Designing a minibinder against a bacterial HI0074 family protein

The target is a bacterial nucleotidyltransferase substrate binding protein of the HI0074 family.

Target sequence: MLRPVSKFEPMMKIDTTYLERCIAALERAYSLLIKSEVDTIEYDMFRSASIKEFEIILEQAGKLLRKALKPYFHSPKEVDRMVFKNVFRNAVLRDLITDEQCERWLQYRDNRNNTAHDYGVNFANETLVFLPQFIKDSMDLSAVLKNQNDQ

Starting binder sequence: NKKRERELKILQLILIALLKQLKEAQKEAAEKGSTEASESFIESTKEFIRIVQANIEKVKKKIEAENQ

A model of the two together, with the target as the first chain:
């Protein structure tokens, strides 16, 4: 059984306020996007906003999960150096997310990497397909992280 | 025309994803009981589905008009 490691690792307050704001912004940007007609300035604006919020939320998910994981490790710096995929796999081991959610989070990261290296509209449009599930997964993660504050 | 067909495909994939998401959320609510959060999520997902369905029909009409 693992327990928090030491008085040098503070009782972590996981501040989800910024993450929650970004999720709300994504949900609104996505709603406006799907209401917009392709080939309009509005469509391009809402697509860009949706992609940007997706990227921010993905970074925040990794950052906040690292904070939540630190009490379980003897050396907190080990968690800071942990690659994204291992952060999420460790979250499964601590029952913070399910195996199914973890697989989706890894796919989201792969999509972000492709989008960052490709300027094609097709990759941006493929991102839009998974955003409804991404919003749900992000809301679920935010709720779990808030629950850590009560423990 | 190729552009509109691509738009239709993307919308159809989004609709499939939303329908799966709705089904899973409704199943979870039935098994674990409804909460304010789960009810809000289900209603939001239903709204997205209605919007996407309307846009699919709009695009289909544009494609049909161009083929006639």
């Amino acid at each position: 059984m693992l327990r928090p490691v030491s008085k040098f690792e503070p009782m972590m307050k996981i501040d989800t306020t910024y993450l929650e704001r970004c999720i709300a912004a994504l949900e609104r940007a996505y709603s406006l996007l799907i209401k917009s007609e392709v080939d309009t300035i509005e469509y391009d604006m809402f697509r860009s906003a949706s992609i940007k919020e997706f990227e921010i939320i993905l970074e925040q998910a990794g950052k906040l999960l690292r904070k939540a994981l630190k009490p379980y490790f003897h050396s907190p710096k080990e968690v800071d150096r942990m690659v994204f995929k291992n952060v999420f796999r460790n979250a499964v081991l601590r029952d913070l997310i399910t195996d199914e959610q973890c697989e989706r989070w890894l796919q989201y990261r792969d999509n972000r990497n492709n989008t960052a290296h490709d300027y094609g509209v097709n990759f941006a449009n493929e991102t839009l397909v998974f955003l409804p599930q991404f919003i749900k997964d992000s809301m679920d993660l935010s709720a779990v992280l808030k629950n850590q504050n009560d423990q | 025309n190729k552009k509109r067909e691509r738009e239709l495909k993307i919308l159809q994939l989004i609709l499939i994803a939303l329908l799966k998401q709705l089904k899973e959320a409704q199943k979870e609510a039935a098994e674990k009981g409804s909460t304010e959060a789960s009810e809000s999520f289900i209603e939001s997902t239903k709204e997205f589905i209605r919007i996407v369905q309307a846009n699919i029909e709009k695009v289909k009409k544009k494609i049909e008009a161009e083929n006639q």

All structures and outcomes described here are computed predictions, plausible but not confirmed by measurement.

Q: In the starting binder, the first template, I10 on helix 1 rests against target N125. What does replacing I with L at position 10 do?

A: The variant ranks higher and becomes the template. L10 still touches N125, while binder F48 gains contact with target E27 and binder V52 with target I34. Leucine's shape may let the helices settle more closely.

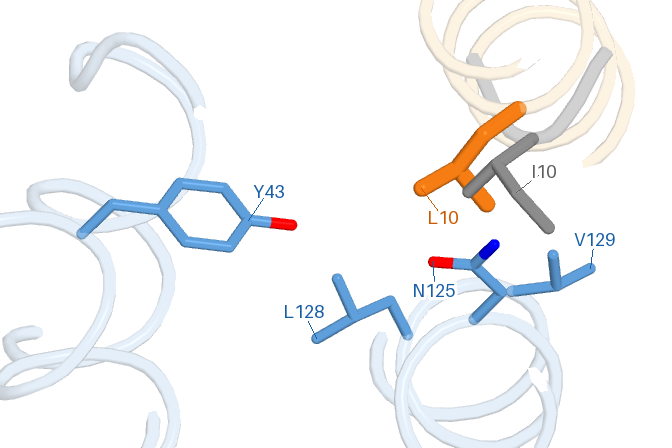
I to L at position 10, with the old side chain gray, the new one orange, and target Y43, N125, L128 and V129 blue. Here and below, any dashes link polar atoms that lie close in one sampled model; the discussion ignores those that don't recur across predictions.

Q: Binder S44, on helix 2, hydrogen-bonds to target E27. How does S to I at position 44 fare?

A: It brings a large predicted gain and is kept. I44 lies against E27 without the hydrogen bond. Binder E28 also forms a salt bridge with target K136, and binder F48 reaches target I135. Nonpolar packing seems worth more here than serine's bond.

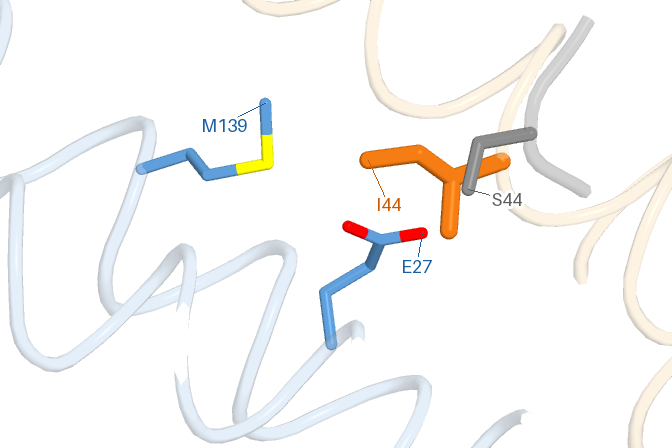
S to I at position 44, beside target E27 and M139.

Q: Binder I51, on helix 2, leans on target I34 and K35. What follows from I to E at position 51?

A: The modelled interface deteriorates sharply, so I51 stays. E51 keeps those contacts and adds a hydrogen bond to target S31 and a salt bridge with K35. Partly burying a charge beside I34 probably costs more than these bonds repay.

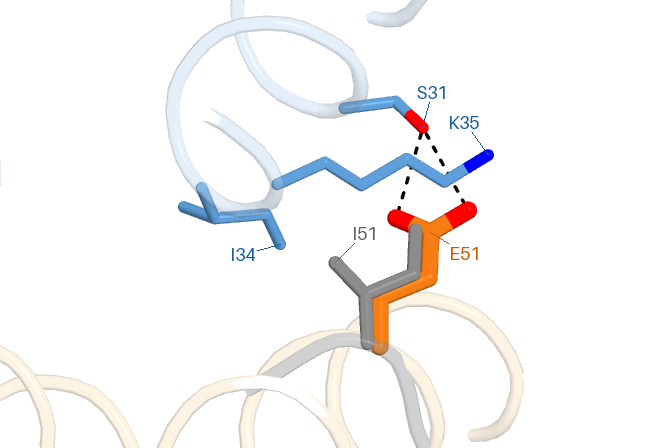
I to E at position 51, with target S31, I34 and K35.

Q: Binder I14, on helix 1, sits against target V129. What happens with I to W at position 14?

A: The variant scores far below the template and is dropped. It has no reliable predicted placement on the target, so its contacts are unknown. Tryptophan may be too large for the space.

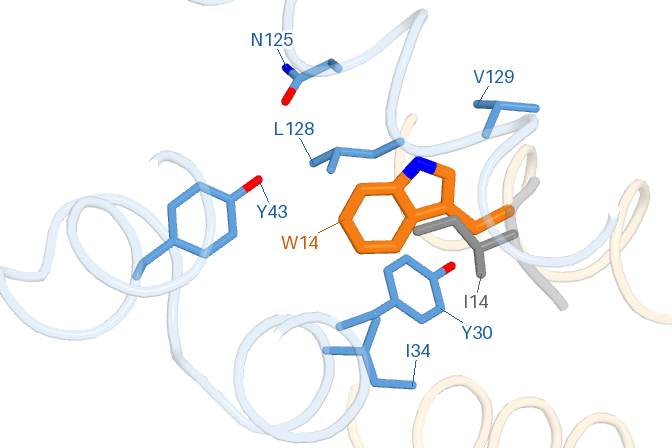
I to W at position 14, among target Y30, I34, Y43, L128 and V129.

Q: Binder L18, on helix 1, touches target P132. How does L to M at position 18 compare?

A: It underperforms in silico, and L18 remains. M18 touches target Y30 as well as P132, so lost contact is not the explanation. The more flexible methionine may cost more to hold in place.

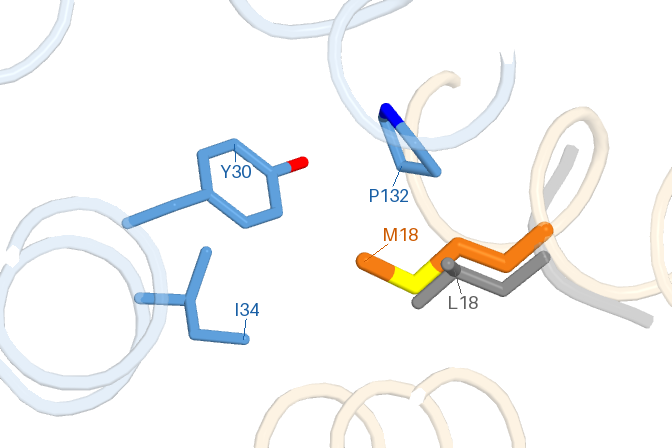
L to M at position 18, near target Y30, I34 and P132.

Q: Binder F41, on helix 2, lies against target K136. What comes of F to T at position 41?

A: The ranking is essentially unchanged, and the template keeps F41. T41 also touches K136, and binder Q21 gains a hydrogen bond to the backbone of target P132. The aromatic ring appears dispensable in this template.

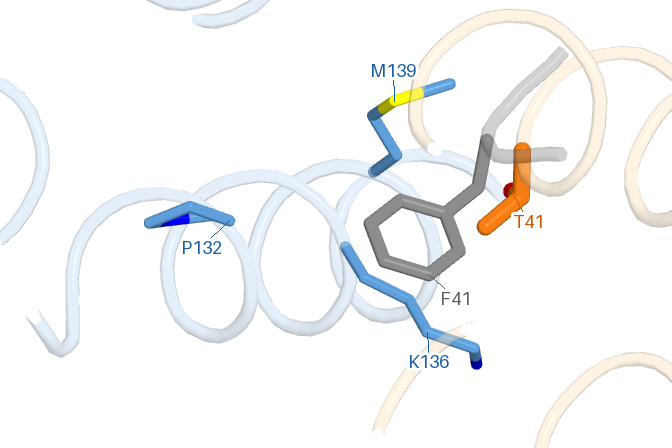
F to T at position 41, with target P132, K136 and M139.

Q: Binder L10 meets target N125. What is the effect of L to V at position 10?

A: A predicted loss leaves L10 in place. V10 still meets N125, and binder Q21 gains a hydrogen bond to the target P132 backbone. However, binder E28 loses its salt bridge with target K136, and binder F48 leaves target E27. Valine, like isoleucine, branches close to the backbone, which may seat the binder less well.

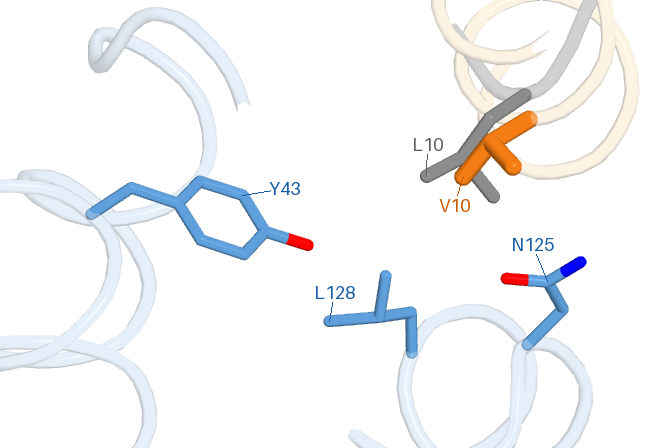
L to V at position 10, beside target Y43, N125 and L128.

Q: Binder Q21, on helix 1, touches target P132 and Q133 and hydrogen-bonds to the latter's backbone. How does Q to H at position 21 rank?

A: It scores above the template and is carried forward. H21 touches and hydrogen-bonds to Q133 but no longer meets P132. The contacts do not clearly explain the gain, though a less flexible side chain may help.

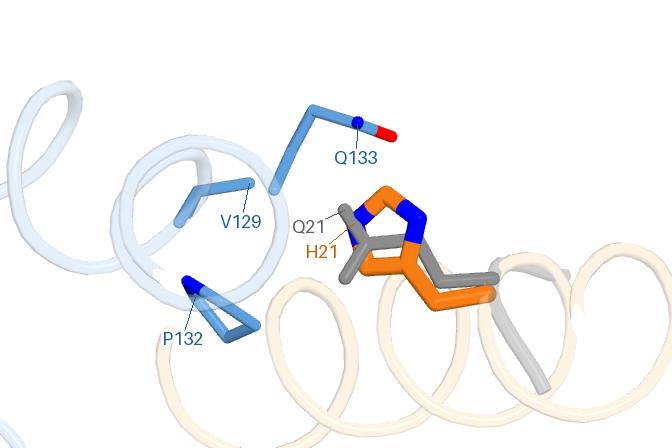
Q to H at position 21, with target V129, P132 and Q133.

Q: Binder I14 makes a nonpolar contact with target V129. What does I to R at position 14 do?

A: The variant ranks far lower, and I14 is retained. No dependable arrangement of the complex emerges. Together with the tryptophan result, this suggests that the site needs a compact, nonpolar side chain.

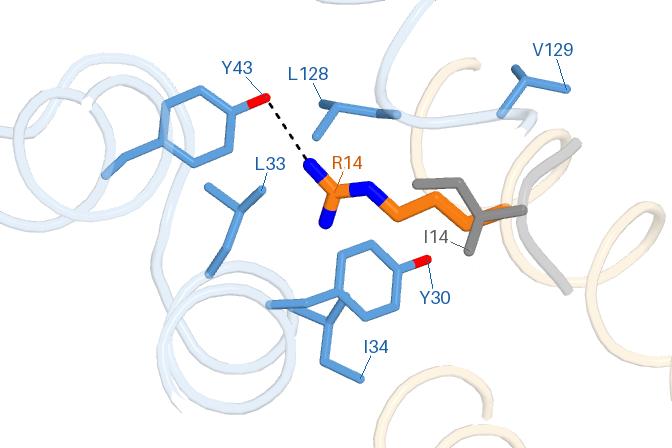
I to R at position 14, among target Y30, L33, I34, Y43, L128 and V129.

Q: Binder I44 rests on target E27. What results from I to Y at position 44?

A: The predicted loss is large, so I44 stays. Y44 keeps the E27 contact and hydrogen-bonds to the backbone of target P132 and K136. Both serine and tyrosine make hydrogen bonds here yet rank well below isoleucine, suggesting that a medium-sized nonpolar group fits best.

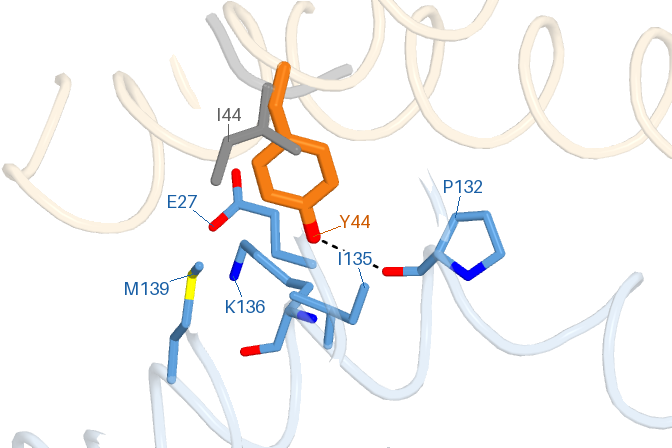
I to Y at position 44, with target E27, P132, I135, K136 and M139.

Q: Binder K3, early in helix 1, touches target D39 and forms a salt bridge with it. How does K to R at position 3 fare?

A: It scores about level with the template, which keeps K3. R3 makes the same contacts, so either positive side chain seems to serve.

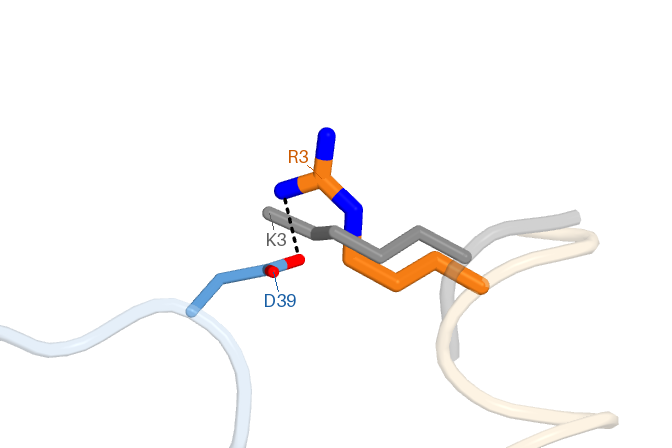
K to R at position 3, beside target D39.

Q: Binder E7, on helix 1, lies against target V38 and hydrogen-bonds to its backbone. What happens with E to K at position 7?

A: The variant underperforms by a wide margin in silico and is set aside. K7 still touches V38, but its hydrogen bond goes to the backbone of target S36. The shifted bond may suit this loop poorly, or repulsion from binder K3 and R4 may unsettle the helix.

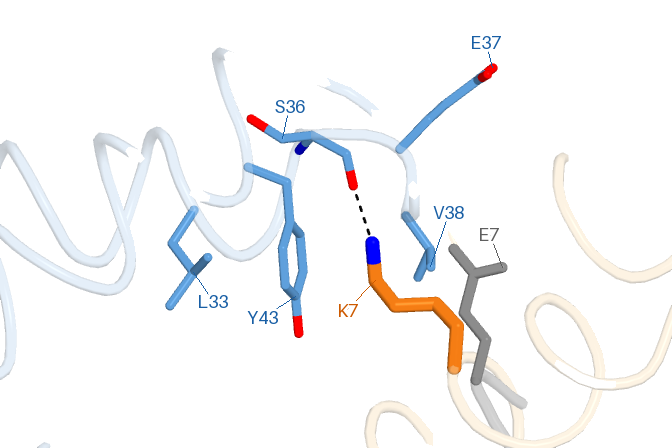
E to K at position 7, near target S36, E37, V38 and Y43.

Q: Binder V52, on helix 2, contacts target I34. What follows from V to P at position 52?

A: It ranks far below the template, and V52 remains. The binder's predicted position becomes uncertain. Proline lacks the backbone amide hydrogen that a helix relies on, so it probably distorts helix 2.

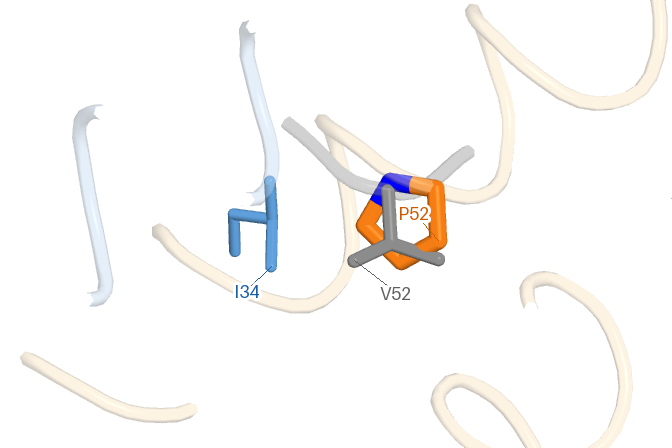
V to P at position 52, beside target I34.

Q: Binder E7 holds target V38 through packing and a backbone hydrogen bond. How does E to R at position 7 compare?

A: The modelled interface deteriorates, so E7 stays. Like lysine, R7 touches V38 and bonds to the target S36 backbone instead. Binder R4 also loses its salt bridge with target E37, and binder F48 loses contact with target E27. A positive charge seems unsuitable here, although the target loop is acidic.

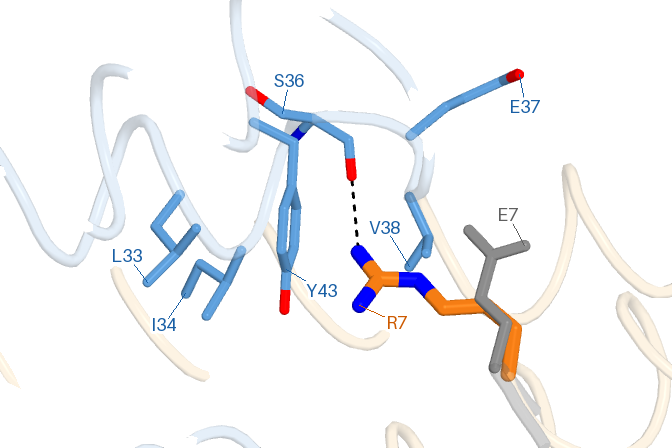
E to R at position 7, near target S36, E37, V38 and Y43.

Q: Binder A37, on helix 2, only grazes target M139. What comes of A to K at position 37?

A: The variant scores below the template and is not kept. K37 merely brushes target M139 and A143. It probably brings a charge near nonpolar surface without finding a partner.

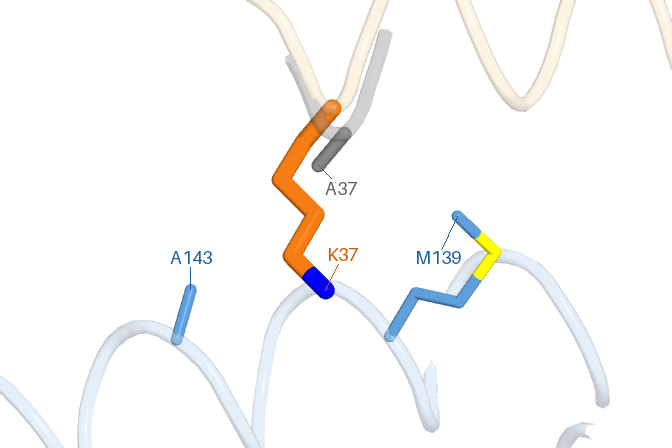
A to K at position 37, with target M139 and A143.

Q: Binder N55, on helix 2, hydrogen-bonds to the backbone of target I34. What does N to L at position 55 do?

A: It causes a large predicted loss, and N55 is retained. The variant cannot be placed on the target with confidence. Leucine is similar in size, but its side chain cannot hydrogen-bond, which suggests that asparagine's bond is an anchor.

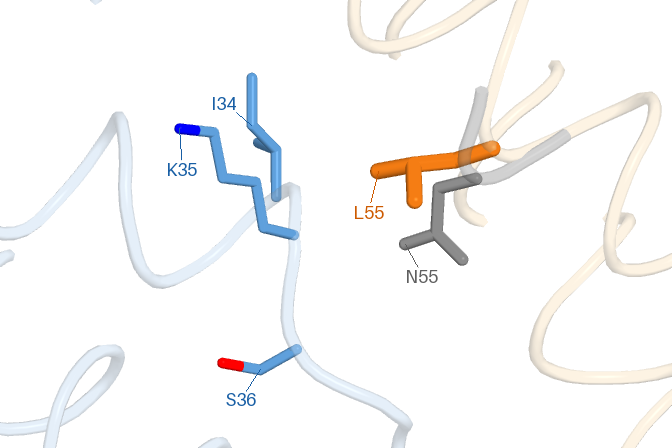
N to L at position 55, beside target I34, K35 and S36.

Q: Binder H21 touches and hydrogen-bonds to target Q133. What is the effect of H to L at position 21?

A: The variant outperforms the template in silico and takes its place. L21 gives up the hydrogen bond but lies against both P132 and Q133 of the target, and binder F41 gains contact with target I135. Across glutamine, histidine and leucine, nonpolar packing appears to matter more than hydrogen bonding.

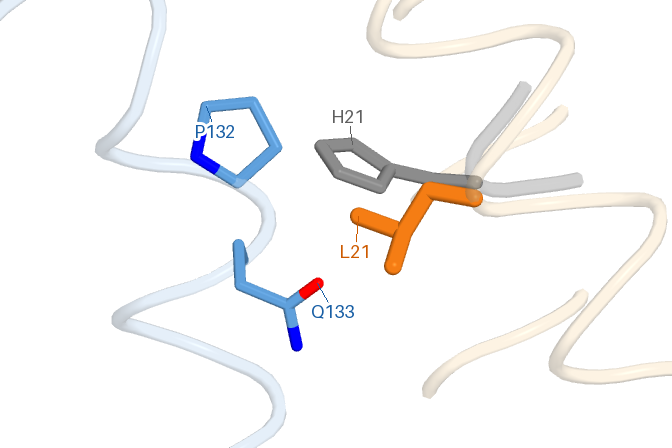
H to L at position 21, with target P132 and Q133.

Q: Binder F48, on helix 2, nestles among target E27, Y30, S31, I34, P132 and I135. How does F to L at position 48 fare?

A: It ranks lower, so F48 stays. L48 reaches only Y30, S31 and I34. Farther away, binder K3 loses its packing against target D39, binder R4 its salt bridge with target E37, and binder E7 its bond to the target V38 backbone. The ring probably spans the target helices in a way leucine cannot.

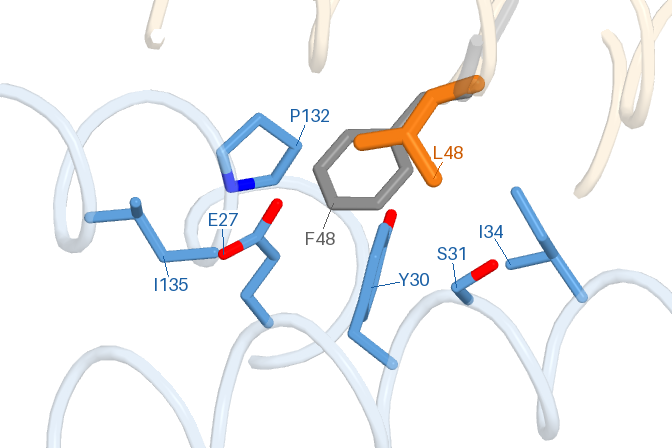
F to L at position 48, among target E27, Y30, S31, I34, P132 and I135.

The best design combines I to L at position 10, S to I at position 44 and Q to L at position 21, the last replacement arriving by way of histidine. It ranks far higher than the start, and its interface is predicted with confidence.

Final binder sequence: NKKRERELKLLQLILIALLKLLKEAQKEAAEKGSTEASESFIEITKEFIRIVQANIEKVKKKIEAENQ

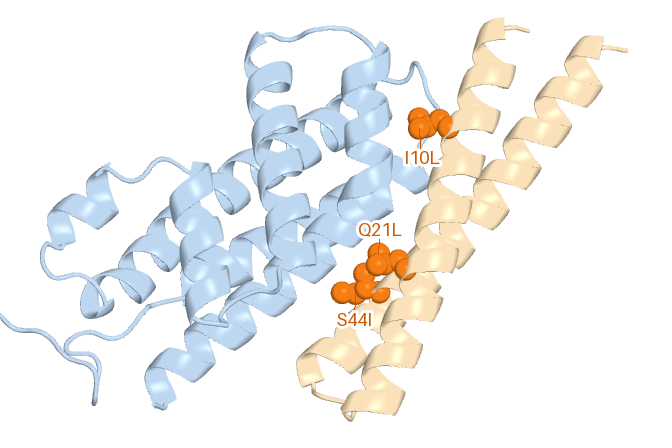
The final complex, with the target pale blue, the binder pale orange and the side chains that differ from the start as orange spheres.

For this target, the predictions favor a closely fitted nonpolar core. On binder helix 1, that means L10 against target N125, a compact I14 against target V129, and L18 and L21 around target P132. On binder helix 2, it means a medium-sized I44 against target E27, an aromatic F48 spanning the target helices, and I51 and V52 against target I34. Binder position 41 appears more tolerant, accepting threonine where tested.

Around that core, the predictions favor keeping binder N55 and E7, which hydrogen-bond to the target backbone, and either lysine or arginine at position 3 opposite target D39. Binder R4 and K62 form modelled salt bridges with target E37, as binder E28 does with target K136, though no replacement tests them directly.

The predictions disfavor bulky side chains at binder positions 14 and 44, smaller ones at 10 and 48, methionine at 18, positive charge at 7, 14 and 37, glutamate at 51, proline at 52 and leucine at 55. Within the core, they reward a side chain of the appropriate size and nonpolar character over one that merely adds polar bonds.